# Mutating a nanobody against a Pseudoalteromonas HTH Mu-type domain-containing protein

The starting design was a 123-residue nanobody that sat against helices and loops of an HTH Mu-type domain-containing protein from Pseudoalteromonas. All structures and binding effects here were computed, not measured.

Target: MTQKARLQEIITGPEYWTLEEICNASETIFHKKDTPAAMSARWREIVDGPNLTKLKRVRKGTKNLWEYRIQAEPANDD

Starting nanobody: EVQLLESGGGEVQPGGSLRLSCAASGFTLSNYFSSWYRQAPGKQREWVSTISRGGYTTYAESVKGRFTISRDNAKNTLYLQMSSLRAEDTAVYYCATIRYYKSSGTLQVDTYWGQGTLVTVKP

The two are predicted to dock like this:
């Protein structure tokens, strides 16, 4: 399982994640150590498409804390 | 009520096989990350395998090539197929699910555990 695949599996869903939260989840779920810088690079490599929407925003109540989400539509895989 | 119920443990000879099951009720397994853990007597609980919400699988080095995690979404059941069993695989095996959710603007995590099923590999 690649680092990019771990990122995508963690942040696909209804919740937004900071890079630190993504790295903590990678360790908890997959038992892999990742860094915020590496996960930021993997995020930039993910391509928007008709079945995958990348979302990011500043976390409410913070000035510069970005959080990330992927909204994936079930294309024809159901 | 959220419940995880393991079954399939028992005694087996070295080199043998067992399949563990973890039936979930009160929630849909495929919405969560699911894992198997094990705990041998006198040792800390150790991670064995994880299946992601999308179905990607990962394994601890000690079990890679011998154990297979899977999920049957129609039966809402997690499985661990164990083969080439060794004495050091003797442990209580637990299934777990990991849910992330936002509460009060922060991301929270809950881990739900089953009660465990004993696997004994005879010397």
């Amino acid at each position: 399982m690649t680092q990019k695949a771990r990122l995508q599996e963690i942040i696909t869903g209804p919740e937004y994640w900071t890079l630190e939260e993504i790295c903590n989840a990678s360790e908890t779920i997959f038992h892999k150590k990742d860094t915020p810088a590496a996960m930021s690079a993997r995020w930039r490599e993910i391509v928007d498409g008709p079945n995958l929407t990348k979302l990011k925003r500043v976390r409410k109540g913070t000035k510069n804390l970005w959080e990330y989400r992927i909204q994936a539509e079930p294309a024809n895989d159901d | 009520e959220v419940q995880l119920l393991e079954s399939g443990g028992g005694e087996v000879q070295p080199g043998g096989s067992l399949r563990l099951s973890c039936a979930a009720s009160g929630f849909t397994l495929s919405n969560y990350f699911s894992s198997w853990y094990r705990q041998a007597p006198g040792k800390q609980r150790e991670w064995v395998s994880t299946i992601s919400r999308g179905g990607y699988t990962t394994y601890a080095e000690s079990v890679k090539g011998r154990f297979t995690i899977s999920r049957d979404n129609a039966k809402n059941t997690l499985y661990l197929q164990m083969s080439s069993l060794r004495a050091e695989d003797t442990a209580v095996y637990y299934c777990a699910t990991i849910r992330y959710y936002k509460s009060s603007g922060t991301l929270q995590v809950d881990t739900y555990w089953g009660q465990g099923t004993l696997v004994t590999v005879k010397p």

Numbering runs sequentially along each chain, not by an antibody scheme. The binder's CDR1 residue F33 lay against target E9, I29 and F30, while CDR2 gathered around target E9. In CDR3, Y100 and L107 met the area around target W17. Framework residues Y37 and W47 touched target H31.

## Step 1: S52T

Binder S52, in CDR2, hydrogen-bonded to target E9 and packed against E9 and F30. In the S52T variant, predicted recognition of the target improved over the starting design, making this the running best.

T52 kept those contacts, and binder R53 gained a salt bridge to target E15, though some neighboring contacts were lost. The added methyl may have helped settle the loop.

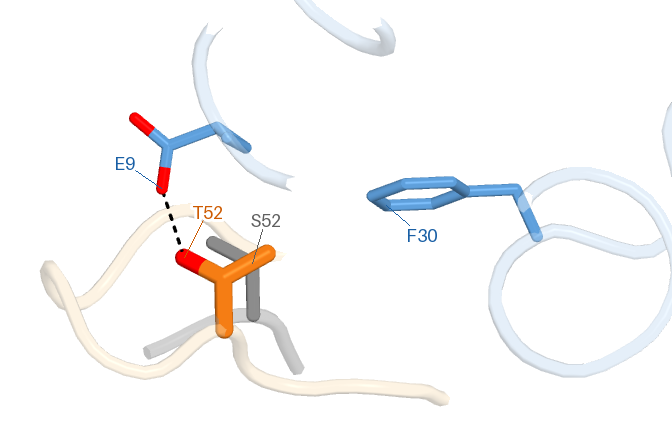
S52T beside target E9 and F30, with the old side chain gray, the new one orange and target residues blue. Only one of the repeated predictions is pictured each time, with dashes for its possible hydrogen bonds; the discussion ignores those that don't recur across predictions.

## Step 2: T52Y

Tyrosine replaced the threonine touching target E9 and F30. With the running best as the baseline, T52Y sharply lowered predicted affinity.

Y52 reached target M1 but lost the hydrogen bond to E9. The binder shifted, and its framework let go of target H31, suggesting that the ring was too bulky.

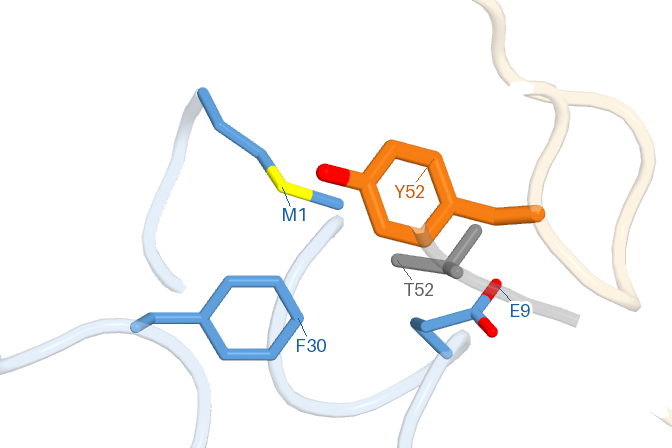
T52Y with target M1, E9 and F30.

## Step 3: R53K and L107Y

Binder R53 hydrogen-bonded to the backbone of target I10 and T12 and paired with E15. Binder L107 rested on target E15, W17 and E21. Relative to the running best, the pair greatly weakened the modelled association.

K53 still bonded to the backbone but lost the salt bridge, and Y107 packed only against target E21. Either mutation could have been responsible.

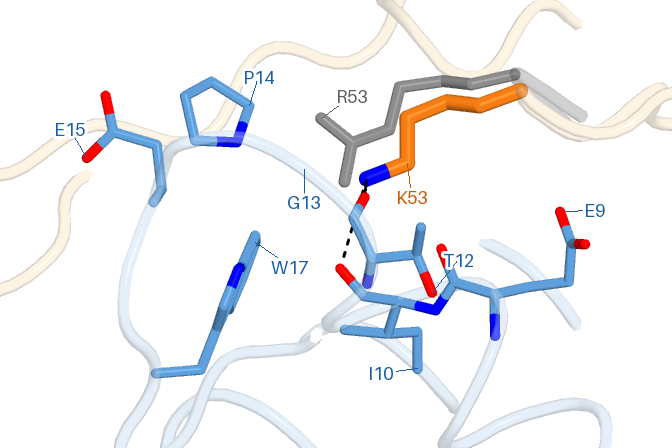
R53K with target residues including E9, I10, T12 and E15.

## Step 4: K102M

Binder K102, in CDR3, formed a salt bridge with target E67 but sat near the positive target residues R57 and R59. In the K102M variant, predicted recognition was better than in the running best, so the mutation was carried forward with S52T.

M102 only grazed target Y16, R59 and E67. Relief of charge repulsion probably outweighed the lost salt bridge.

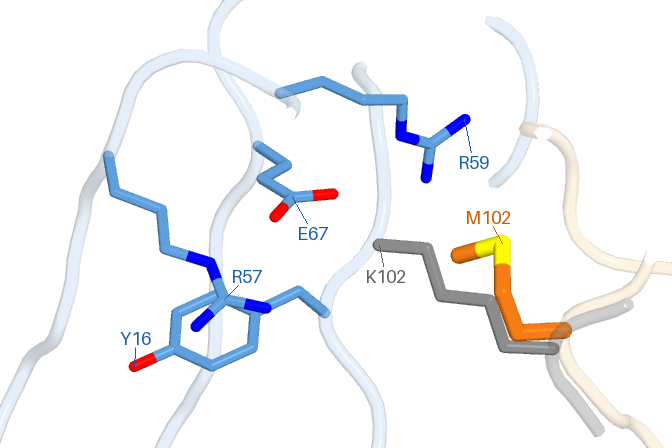
K102M with target Y16, R57, R59 and E67.

## Step 5: T50S

Binder T50, in CDR2, touched target I29 and hydrogen-bonded to its backbone. T50S kept predicted affinity at about the level of the running best and was not retained.

Serine made the same contacts, so the methyl group appeared to matter little here.

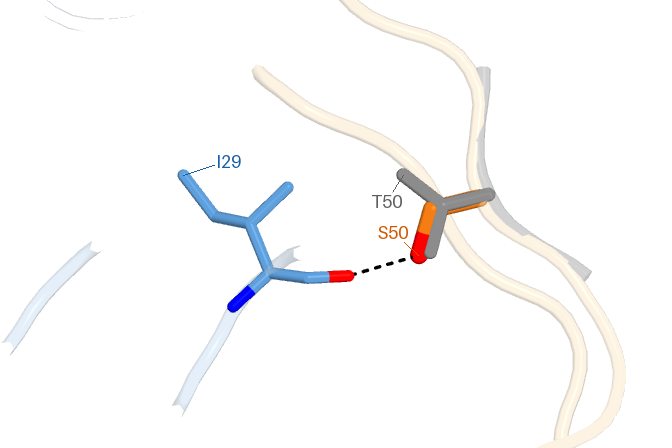
T50S beside target I29.

## Step 6: F33I and G55A

Binder F33 packed against target E9 and I29, while G55 in CDR2 just brushed E9. Relative to the running best, these mutations severely weakened the computed association.

The variant could not be placed reliably on the target, leaving no new contacts to read. Loss of the aromatic ring or of glycine's flexibility might have been the cause.

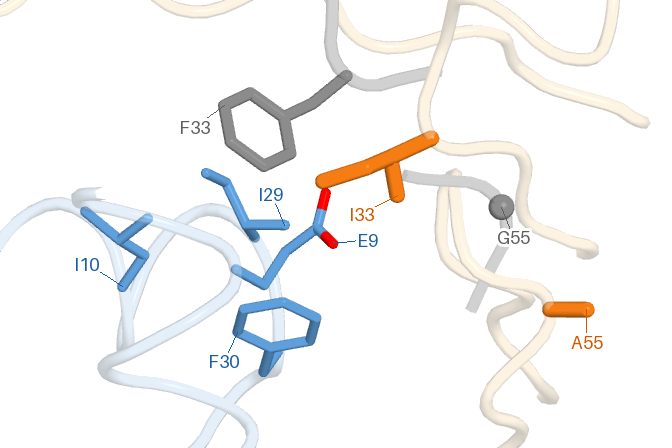
F33I and G55A with target E9, I10, I29 and F30.

## Step 7: Y100F and L107G

Binder Y100 lay against target W17, A25 and I29, and binder L107 against target E15, W17 and E21. In this variant, predicted recognition was much poorer than in the running best.

F100 kept its packing and added target T28, whereas G107 retained only a backbone hydrogen bond to target E21. That pointed toward the missing leucine side chain, although neither mutation was tried alone.

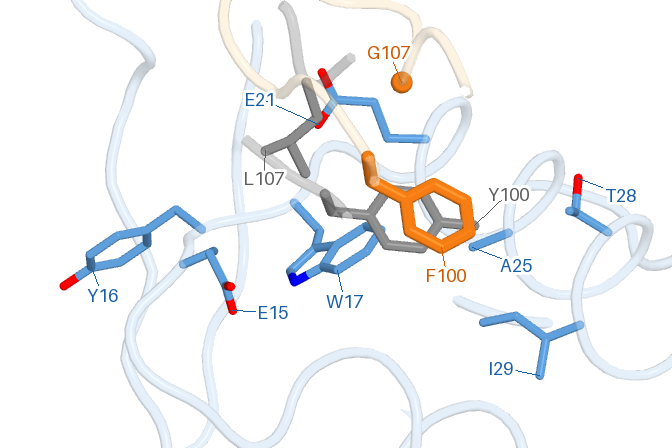
Y100F and L107G with target residues including E15, W17, E21, A25, T28 and I29.

## Step 8: Y56R

Binder Y56, in CDR2, leaned on target M1 and E9. With the running best as the baseline, Y56R lowered predicted affinity.

R56 touched the same residues without forming a salt bridge. Contacts changed elsewhere, with binder Y100 losing target A25 and I29 while binder V109 gained W17 and A25. The cost may therefore have been indirect.

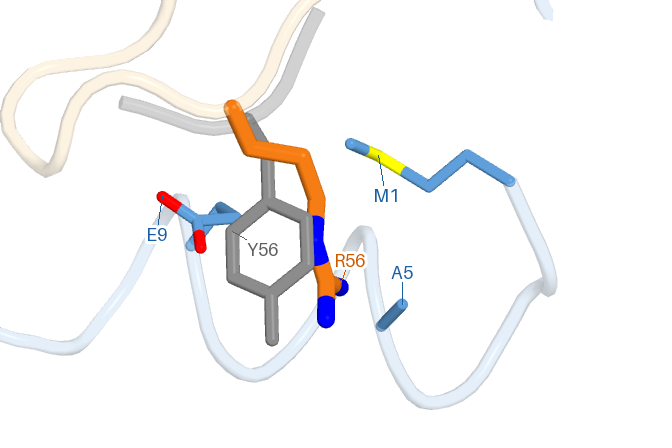
Y56R with target M1, A5 and E9.

## Step 9: F33M

Methionine replaced the CDR1 ring that sat on target E9 and I29. Relative to the running best, F33M greatly weakened the predicted association.

No dependable binding arrangement emerged. Since this mutation came alone, it suggested that a flexible hydrophobic chain could not stand in for the flat, rigid ring.

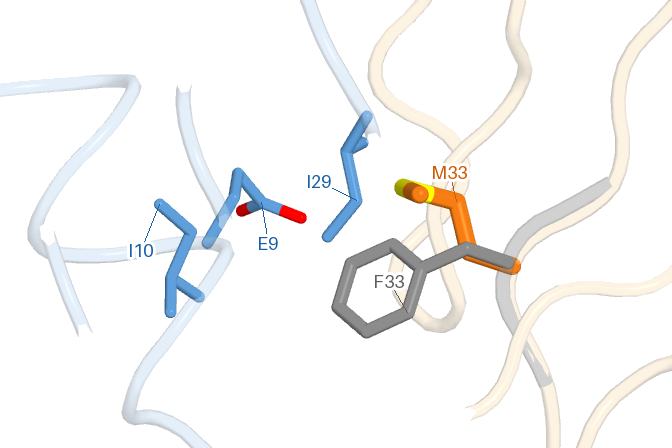
F33M, laid onto the earlier design's pose, with target E9, I10 and I29.

## Step 10: G105E

Binder G105, in CDR3, hydrogen-bonded through its backbone to target R59. In the G105E variant, modelled recognition was poorer than in the running best.

E105 instead packed against target K60 and formed a salt bridge with it. That apparently did not repay losing the backbone bond, or perhaps a loop shape that glycine allowed.

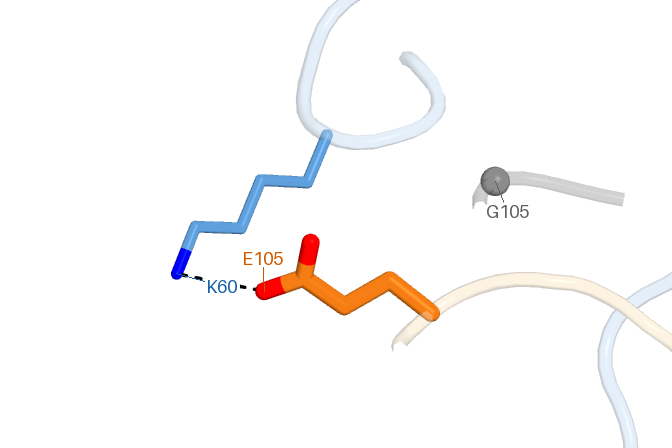
G105E beside target K60, with the old binder laid onto the new pose.

## Step 11: R53N and M102T

Binder R53 held target I10, T12 and E15, while binder M102 made only glancing contacts. Against the running best, the pair lowered predicted affinity by a wide margin.

N53 scarcely reached target E9, and T102 gained hydrogen bonds to target E15. Losing arginine's reach and charge was the likelier cause, though the effects were not separated.

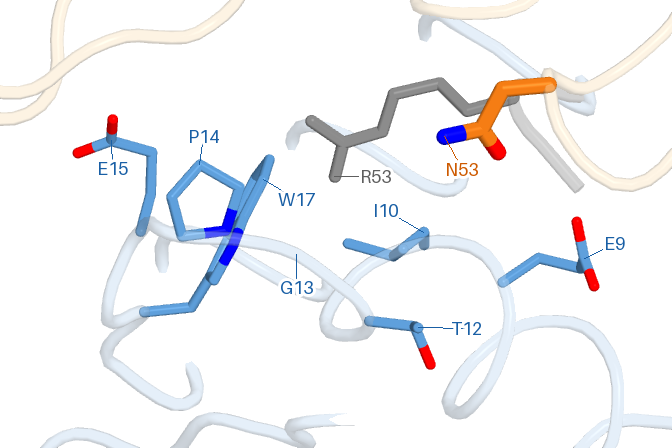
R53N with target residues including E9, I10, T12 and E15.

## Step 12: L107Y

This time tyrosine replaced binder L107, on target E15, W17 and E21, with no accompanying mutation. Relative to the running best, L107Y greatly weakened the modelled association.

Y107 kept the same partners and the backbone hydrogen bond, with modest changes elsewhere. The contacts did not explain so large a drop, though the ring may have fitted less well.

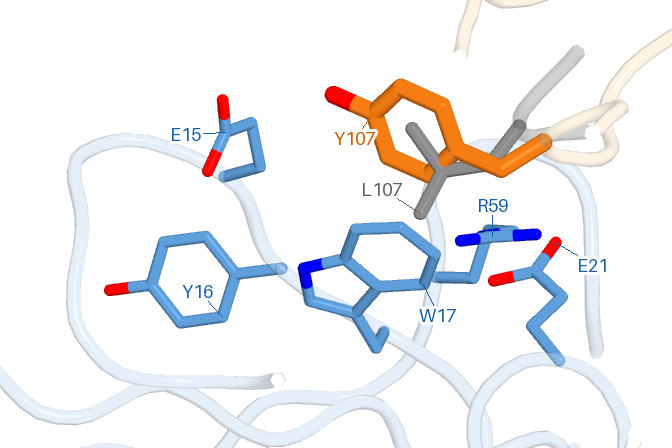
L107Y with target E15, Y16, W17, E21 and R59.

## Step 13: F33T

Binder F33, against target E9 and I29, became a small, polar threonine. In the F33T variant, predicted recognition was far poorer than in the running best.

The model gave no trustworthy placement. As with isoleucine and methionine, the ring's broad packing surface was probably missed.

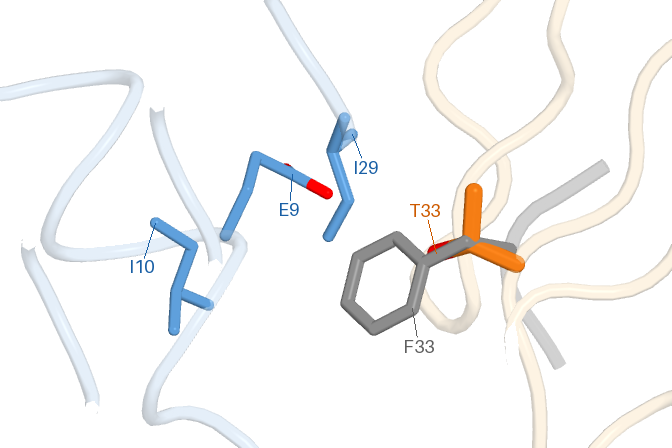
F33T with target E9, I10 and I29.

## Step 14: L107D

Aspartate replaced the CDR3 leucine touching target E15, W17 and E21. With the running best as the baseline, L107D steeply lowered expected affinity.

The binder's position became uncertain. A carboxylate would plausibly be repelled by the glutamates and offer the tryptophan little nonpolar surface.

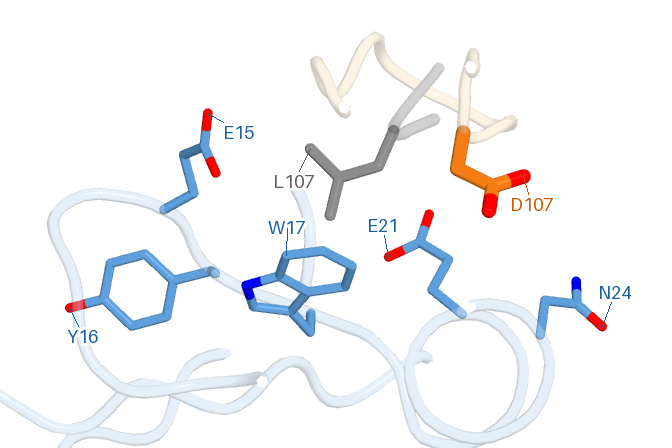
L107D with target E15, Y16, W17, E21 and N24.

## Step 15: R53S and Y56D

Binder R53 engaged target I10, T12 and E15, and binder Y56 covered target M1 and E9. Relative to the running best, the pair left the computed association much weaker.

S53 merely skimmed target E9, while D56 kept target M1 but put a negative charge near E9. Both the lost arginine bonds and the repulsion may have contributed.

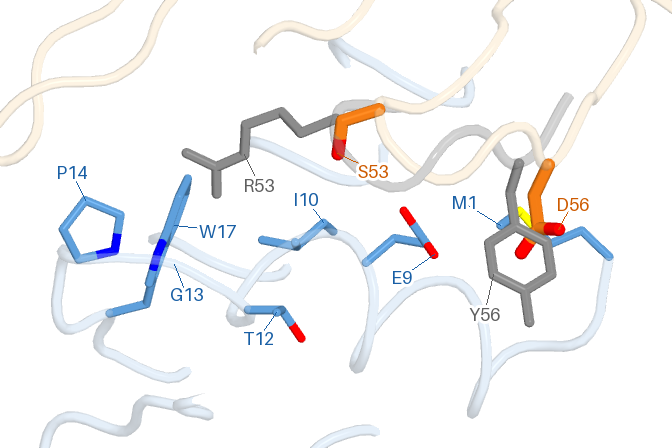
R53S and Y56D with target residues including M1, E9, I10 and T12.

## Step 16: Y56V and T106S

Binder Y56 packed against target M1 and E9, and T106 in CDR3 lightly touched target E21 and R59. In this variant, predicted recognition improved over the running best, and both mutations were kept.

V56 and S106 had the same partners as their predecessors. The contacts did not explain the gain, and neither mutation could be credited alone.

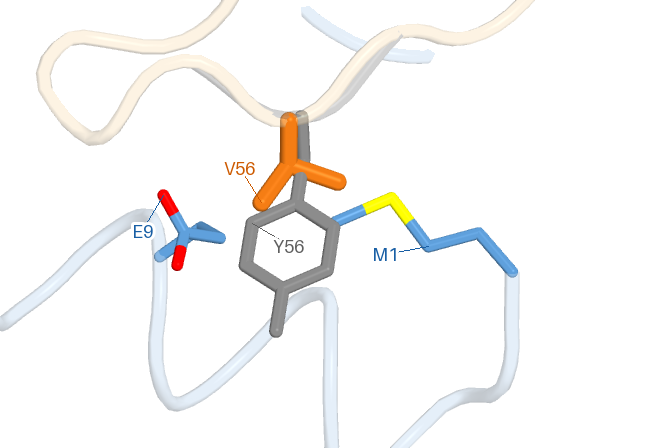
Y56V with target M1 and E9.

## The resulting design: S52T, Y56V, K102M and T106S

The design from step 16 was the best overall, with a confidently modelled interface and far better predicted binding than the start.

Final nanobody: EVQLLESGGGEVQPGGSLRLSCAASGFTLSNYFSSWYRQAPGKQREWVSTITRGGVTTYAESVKGRFTISRDNAKNTLYLQMSSLRAEDTAVYYCATIRYYMSSGSLQVDTYWGQGTLVTVKP

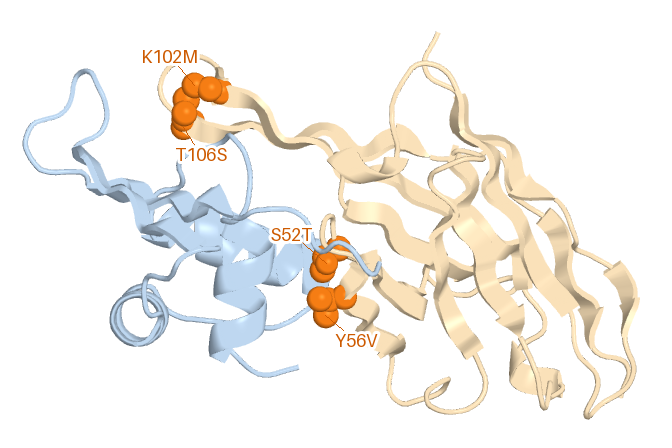
The final complex, with the target pale blue, the binder pale orange and side chains that differ from the start as orange spheres.

## What this target wants from a binder

The predictions favored an aromatic ring at binder position 33, against target E9, I10 and I29, and leucine at 107, against target E15, W17 and E21. They also favored arginine at 53 for reaching the target backbone and E15, although it was only replaced alongside other mutations. Binder Y100 and the framework contacts to target H31 rounded out the interface.

Elsewhere on the binder, the models preferred threonine at 52, a small hydroxyl side chain at 50, uncharged residues at 56 and 102, and glycine at 105. They argued against bulk at 52, losing the ring at 33, and tyrosine at 107. Like charges also looked best avoided, whether acidic residues beside target E9, E15 and E21 or lysine beside target R57 and R59.